# Nanobody variants against a Burkholderia BON domain-containing protein

Target, a BON domain-containing protein from Burkholderia: MSLRSHVLAALAVAVFASPAFAQSNVQDSASGAPSLTKEQIRAQMKAERAENRAFSKKVSQVLSRTKGLDGSTISVFGQARTGKVILAGMVMEESQDQIAQDAAAKAPGVHAVTSKLSVYEAH

Starting nanobody, numbered sequentially: EVQLVESGGGLVQPGRSLTLSCAASGSSNSIYFMGWYRQAPGKQRELVAAIVNSYTKYADSVKGRFTISRDNAKNSIYLQMNSLRPEDTALYYCARHDPHFPDKGYWGQGTQVTVSS

The two are predicted to dock like this:
Amino acid sequence: MSLRSHVLAALAVAVFASPAFAQSNVQDSASGAPSLTKEQIRAQMKAERAENRAFSKKVSQVLSRTKGLDGSTISVFGQARTGKVILAGMVMEESQDQIAQDAAAKAPGVHAVTSKLSVYEAH
Amino acid sequence: EVQLVESGGGLVQPGRSLTLSCAASGSSNSIYFMGWYRQAPGKQRELVAAIVNSYTKYADSVKGRFTISRDNAKNSIYLQMNSLRPEDTALYYCARHDPHFPDKGYWGQGTQVTVSS
Repeated sequence: MSLRSHVLAALAVAVFASPAFAQSNVQDSASGAPSLTKEQIRAQMKAERAENRAFSKKVSQVLSRTKGLDGSTISVFGQARTGKVILAGMVMEESQDQIAQDAAAKAPGVHAVTSKLSVYEAH
Repeated sequence: EVQLVESGGGLVQPGRSLTLSCAASGSSNSIYFMGWYRQAPGKQRELVAAIVNSYTKYADSVKGRFTISRDNAKNSIYLQMNSLRPEDTALYYCARHDPHFPDKGYWGQGTQVTVSS
């Protein structure tokens, strides 16, 4: 396993080092670390939502082509940047819950699947 | 608003057959997730058969004897009941569910099926 999830934390810390004057011991008060404007934050959030919608659609397309999910109604909530996926909705049999999770886990870019699926209870 | 009208109930002898019909009308144009339920006196209502798109599900007690079907042109579902037994005696309800809100349902008033010698 060449890529471990805890490596992402190390990358984040390394990115925040002041590039031109990282050796200065004078410090964090002197770092000119840029802050995002309100408009920049809104643009990032808009882009992230679009990425998540596209990612979720791709996972949904995988589920729509998966045999054994007939009768199910599954909504996909994906976070593109983390590869985390939540499945919500209804399945007709308990086995379909596992089938859906397995199929979603194999979709490109998915790293974790959480099921919030409910089995249709007829009694 | 969806209205469901069941028909086809009656008194029949054991071993005979009945066909129940459920016509859906009103503002709904979808019979995607519908089912037949039954309630005998003193018992809880139970699923008999459901149809969701092309998928069908049956209670174990009726498998091989009952068949649910759908006619989209008539906006109706049917329950063919063969080899009827006294324990099939119940008030049979048609229901429509929204699969995105499965705890919600629209119910008909029911049609009585009585199986007795």

All structures and binding effects described here were computed rather than measured.

## CDR2 and the target loops

Round 1 made the CDR2 replacement K57Y, and predicted affinity decreased. The lysine had rested against target M92 and hydrogen-bonded to its backbone. The tyrosine variant could not be placed reliably, perhaps because a rigid ring cannot follow the path of a flexible lysine. The starting design remained the incumbent.

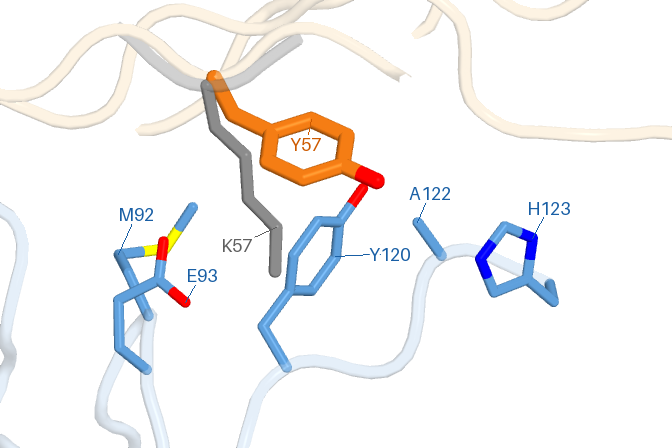
K57Y laid onto the earlier pose near target M92, E93 and Y120, with the old side chain gray, the new one orange and target residues blue. Only one of the repeated predictions is pictured each time, with dashes for its possible hydrogen bonds; the text counts only contacts that most of the models share.

K57R, in round 2, was also predicted to diminish binding. Arginine kept the positive charge but gave no dependable pose, suggesting that the backbone bond to target M92 suited lysine's compact amine better than a broad guanidinium group.

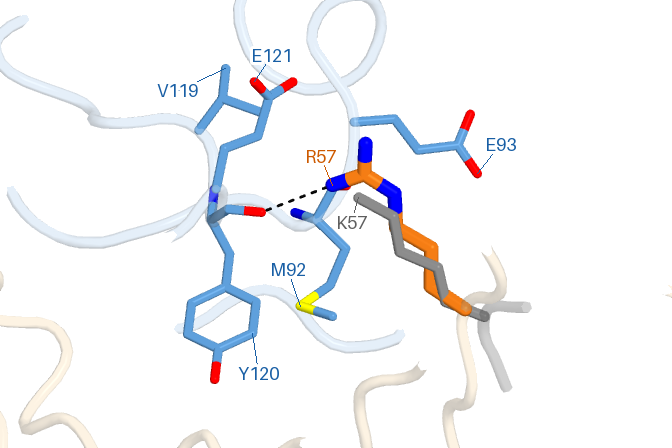
K57R with target M92, E93, Y120 and E121.

Predicted affinity decreased with K57V in round 3. Valine is short and has no side-chain donor to replace the bond to target M92, although its actual contacts were unresolved. K57 was retained.

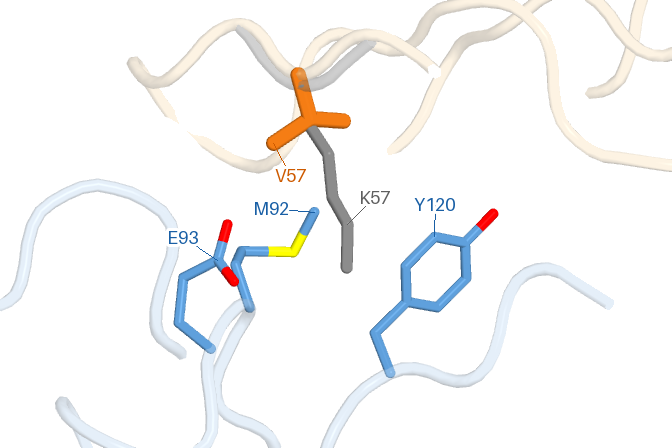
K57V laid onto the earlier pose, with target M92, E93 and Y120.

In round 4, Y55F in CDR2 lowered predicted affinity. The tyrosine had lain against target D70, G71 and M92 and hydrogen-bonded to target E93. Phenylalanine lacks only the hydroxyl, so that bond probably mattered, though the variant's placement was too uncertain to confirm this.

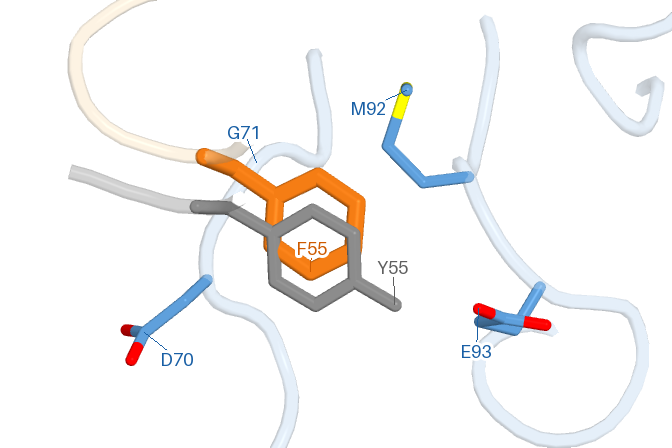
Y55F with target D70, G71, M92 and E93.

## The flanks of CDR3

Round 5 introduced H97Y, which was predicted to diminish binding. The histidine had only grazed target Y120, and no trustworthy pose emerged for the variant. The larger ring may have been difficult to accommodate at the base of CDR3.

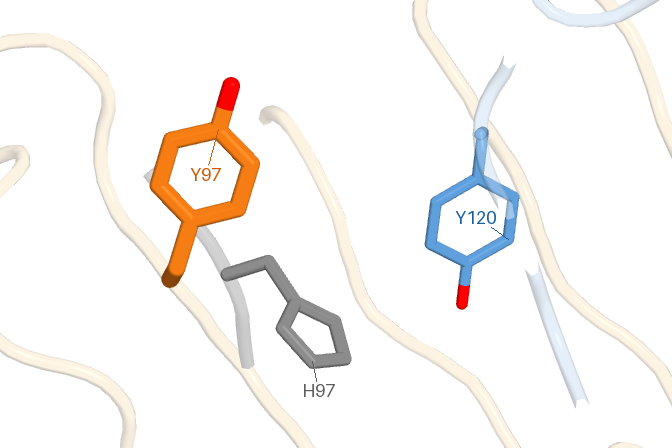
H97Y laid onto the earlier pose beside target Y120.

D103S left predicted affinity essentially unchanged in round 6. Neither side chain made consistent contact with the target, which probably explains why removing the charge mattered little. The incumbent kept D103.

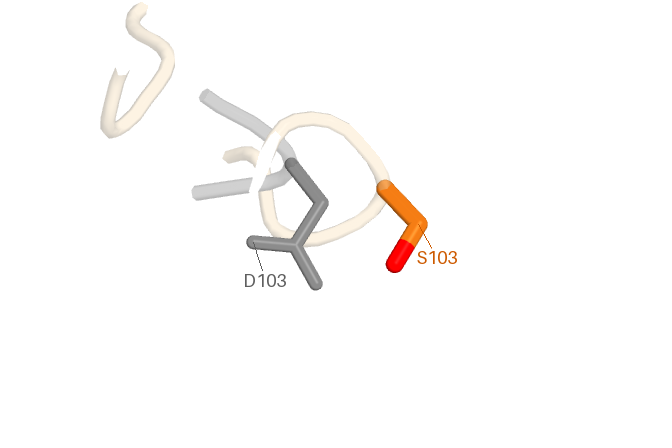
D103S, with no target residue close enough to be drawn.

## CDR1 and CDR2 where the target's strands meet its loops

In round 7, the CDR1 replacement F33Y increased predicted affinity. Phenylalanine had sat against target M90 and Y120. Tyrosine kept those contacts, added target T73 and M92, and formed hydrogen bonds with the T73 side chain and the backbone of G71, T73 and M90.

The pose also shifted, bringing binder A50 and H97 against target Y120 and binder P102 against target S118. The added hydroxyl appeared to anchor the ring among polar groups that phenylalanine could not satisfy. This variant became the incumbent.

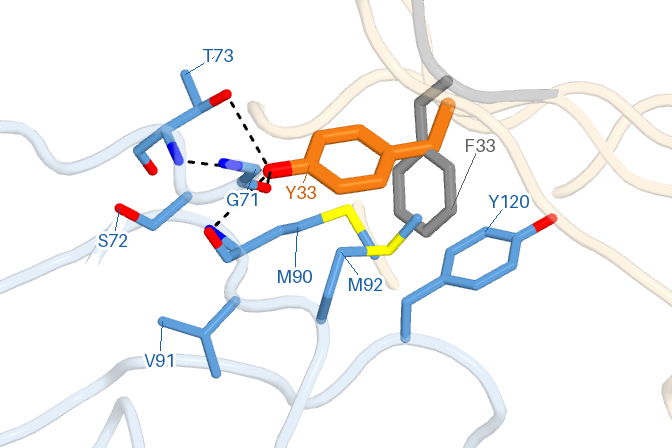
F33Y, with the old binder laid onto the new pose, among target G71, T73, M90, M92 and Y120.

V52N in CDR2 followed in round 8, and predicted affinity decreased. Valine had touched both G71 and M92 of the target. Asparagine stayed against G71 and bonded to its backbone but lost M92. The new hydrogen bond apparently did not compensate for the nonpolar contact with methionine.

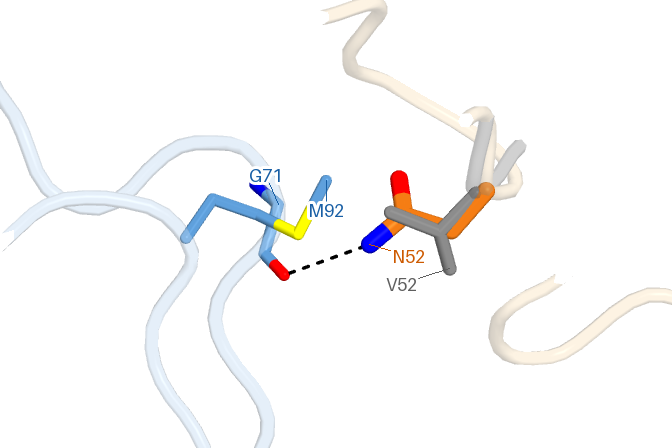
V52N, with the old binder laid onto the new pose, beside target G71 and M92.

Round 9 tested the neighboring I51L, which was predicted to diminish binding sharply. Isoleucine had made only glancing contact with target M92, and the leucine variant had no reliable pose. So slight a contact does not explain the loss; isoleucine may instead have supported the shape of CDR2.

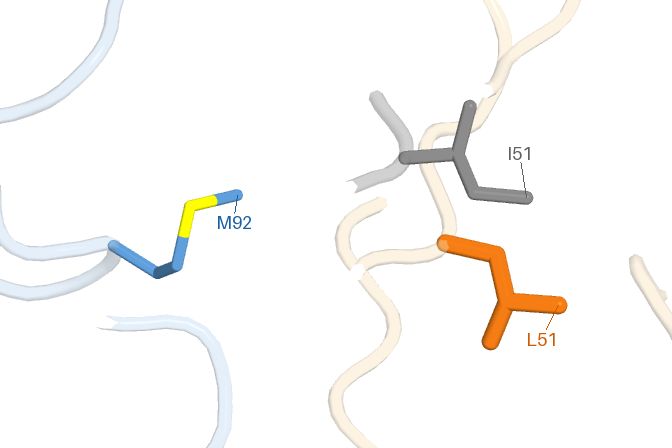
I51L with target M92.

Predicted affinity fell steeply with Y33M in round 10. Methionine has neither the ring that had met target M90 and Y120 nor the hydroxyl that had bonded to target G71, T73 and M90. The variant's position was unresolved, and hydrophobic character alone seemed insufficient here.

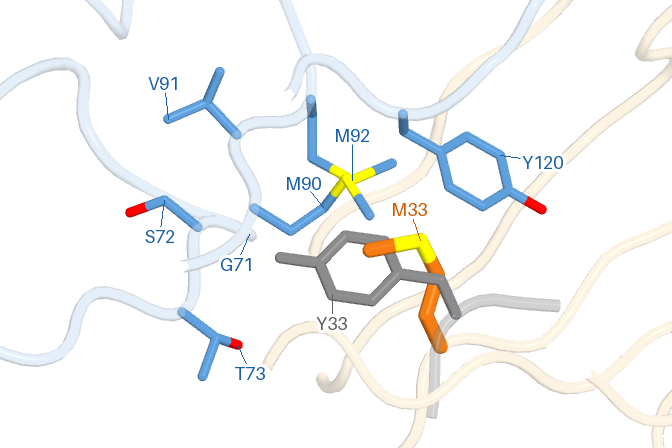
Y33M with target G71, T73, M90, M92 and Y120.

## CDR3, CDR1 and the target's strand surface

H100F, made in CDR3 in round 11, was predicted to boost binding. The histidine had touched target T73 in the starting design but had no stable contact in the incumbent. Phenylalanine lay across target T73, S75, A88 and G89, whose small size plausibly left room for a flat, nonpolar ring against the strands. Although binder P102 lost contact with target M90, the replacement was carried forward.

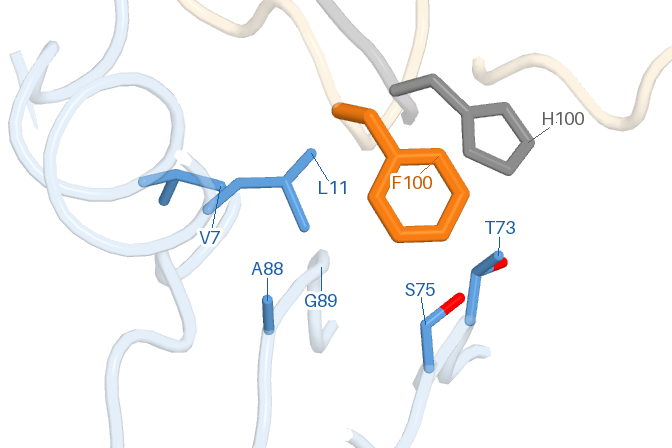
H100F, with the old binder laid onto the new pose, near target T73, S75, A88 and G89.

Round 12 made S28I in CDR1, and predicted affinity increased. Neither serine nor isoleucine engaged the target consistently, so the contacts do not explain the gain. The incumbent now carried S28I+F33Y+H100F.

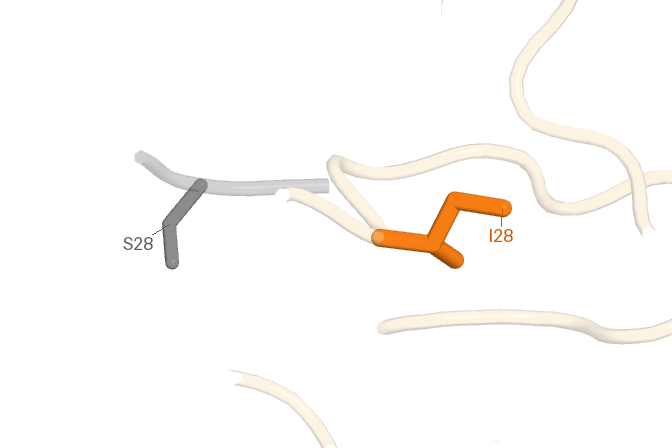
S28I, with the old binder laid onto the new pose and no target residue near enough to be drawn.

With H97W in round 13, predicted affinity decreased greatly. The CDR3 histidine by then rested against target Y120, whereas the tryptophan variant could not be positioned with confidence. Together with H97Y, this suggested little room for a larger aromatic ring.

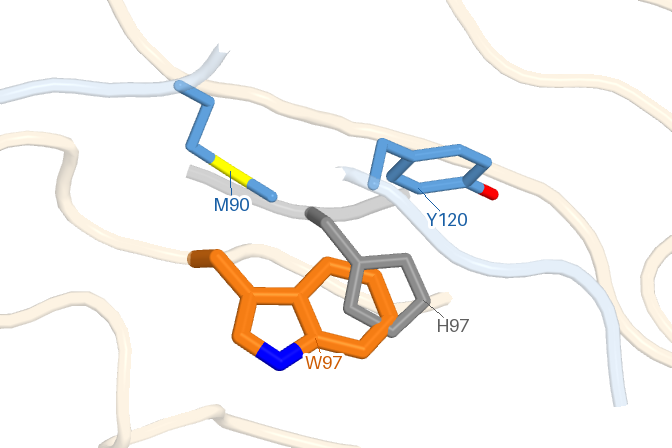
H97W with target M90 and Y120.

Round 14, I31T in CDR1, made no appreciable difference to predicted binding. Both side chains merely brushed target T73, consistent with a peripheral position that tolerated either a nonpolar or a polar branched residue. I31 stayed in place.

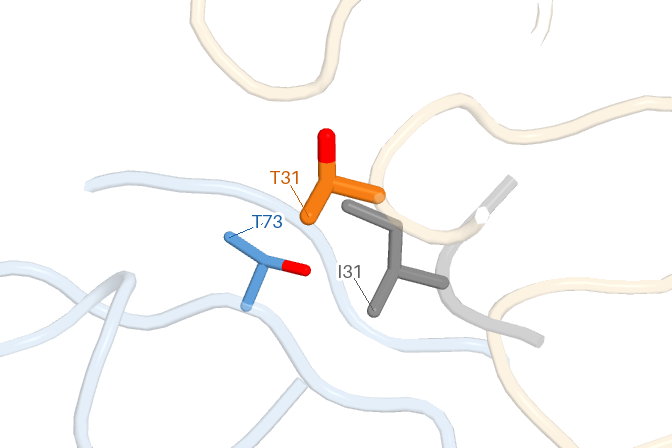
I31T with target T73.

In round 15, Y33W caused a large decrease in predicted affinity. Tyrosine had fitted among target T73, M90, M92 and Y120, but tryptophan yielded no credible pose. Its ring is bulkier and lacks the hydroxyl. Phenylalanine, methionine and tryptophan all fared worse than tyrosine, pointing to the importance of that group's hydrogen bonds.

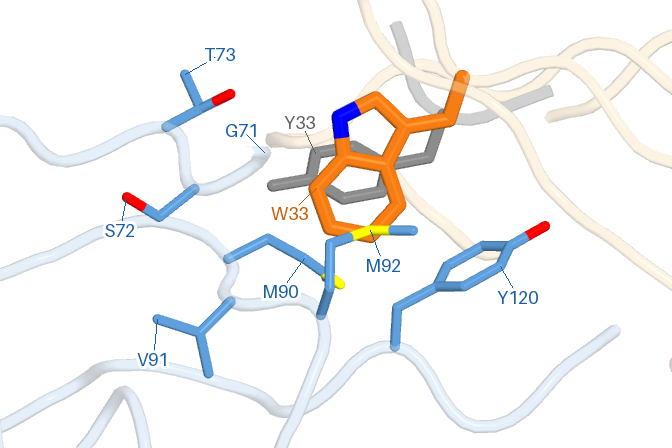
Y33W with target G71, T73, M90, M92 and Y120.

F100V, in round 16, was predicted to diminish binding substantially. Valine held none of phenylalanine's contacts with target T73, S75, A88 and G89, probably because it was too short to reach them. Binder Y33 also lost its packing against target T73, and the return of binder P102 to target M90 did not compensate.

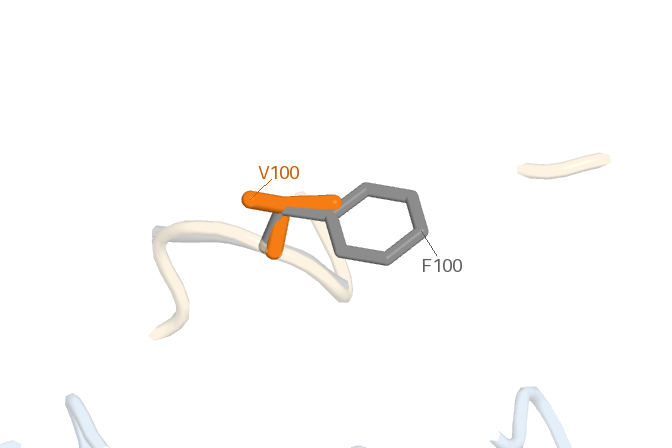
F100V, with the old binder laid onto the new pose and no target residue close enough to be drawn.

## CDR2 between target D70 and E93

Round 17 introduced Y55L, and predicted affinity decreased sharply. Leucine still met target D70, G71 and M92 but could not bond to E93. Elsewhere, binder Y33 lost its packing and side-chain hydrogen bond with target T73, and binder A50 lost target M92. As with Y55F, the result implicated the hydroxyl, while the wider losses suggested that Y55 also steadied neighboring contacts. The incumbent was retained.

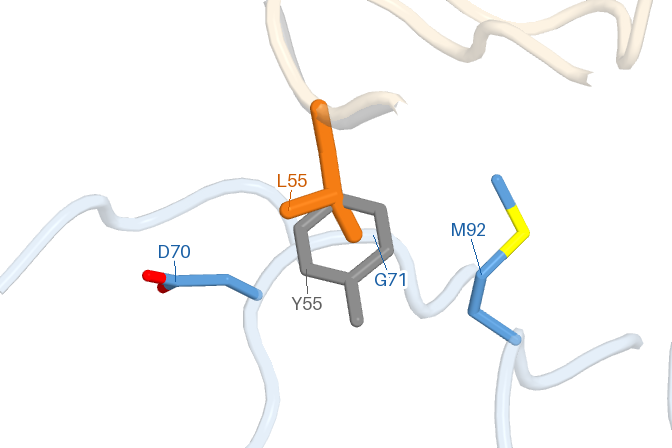
Y55L, with the old binder laid onto the new pose, beside target D70, G71 and M92.

## The whole interface

The best design overall was S28I+F33Y+H100F. Its predicted affinity was far higher than that of the starting nanobody, and its interface was modelled with moderate confidence.

Its sequence: EVQLVESGGGLVQPGRSLTLSCAASGSINSIYYMGWYRQAPGKQRELVAAIVNSYTKYADSVKGRFTISRDNAKNSIYLQMNSLRPEDTALYYCARHDPFFPDKGYWGQGTQVTVSS

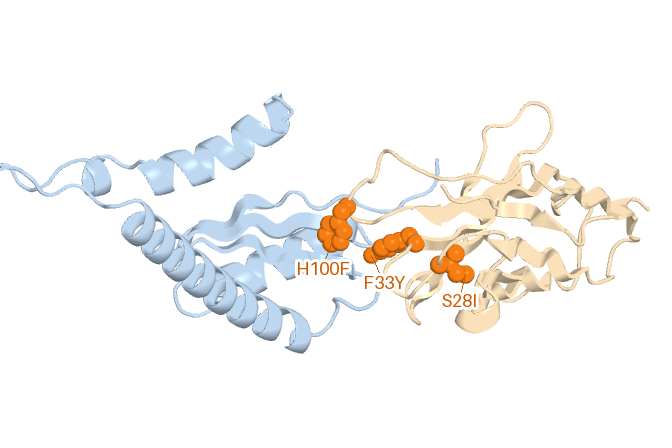
The whole final complex, with the target pale blue, the binder pale orange and the side chains of S28I+F33Y+H100F as orange spheres.

The predictions favored a binder that covered the target strands around T73 and M90 and the adjoining loop residues G71, M92, E93 and Y120. Three aromatic binder residues stood out. Position 33 called for tyrosine, with its ring against target M90 and Y120 and its hydroxyl bonded to the target backbone. Position 55 also called for tyrosine, to reach target E93. Position 100 favored phenylalanine, a nonpolar ring able to span the small strand residues.

Around these, the predictions favored lysine at binder position 57, which bonded to the backbone of target M92 and Y120 in the best design, a small nonpolar valine at 52 against target M92, and a compact histidine at 97 beside target Y120. Binder Y37, L47 and A50 also met Y120 but were never varied. Isoleucine was preferred at 28 and 51 for reasons the contacts did not reveal, while 31 and 103 each tolerated the one replacement tried.

The predictions argued against removing either key tyrosine hydroxyl, enlarging residue 97, shortening residue 100, or trading the nonpolar contact at 52 for a hydrogen bond. Even the conservative replacements K57R and I51L were disfavored, so chemical similarity alone was a poor guide to what this surface would accept.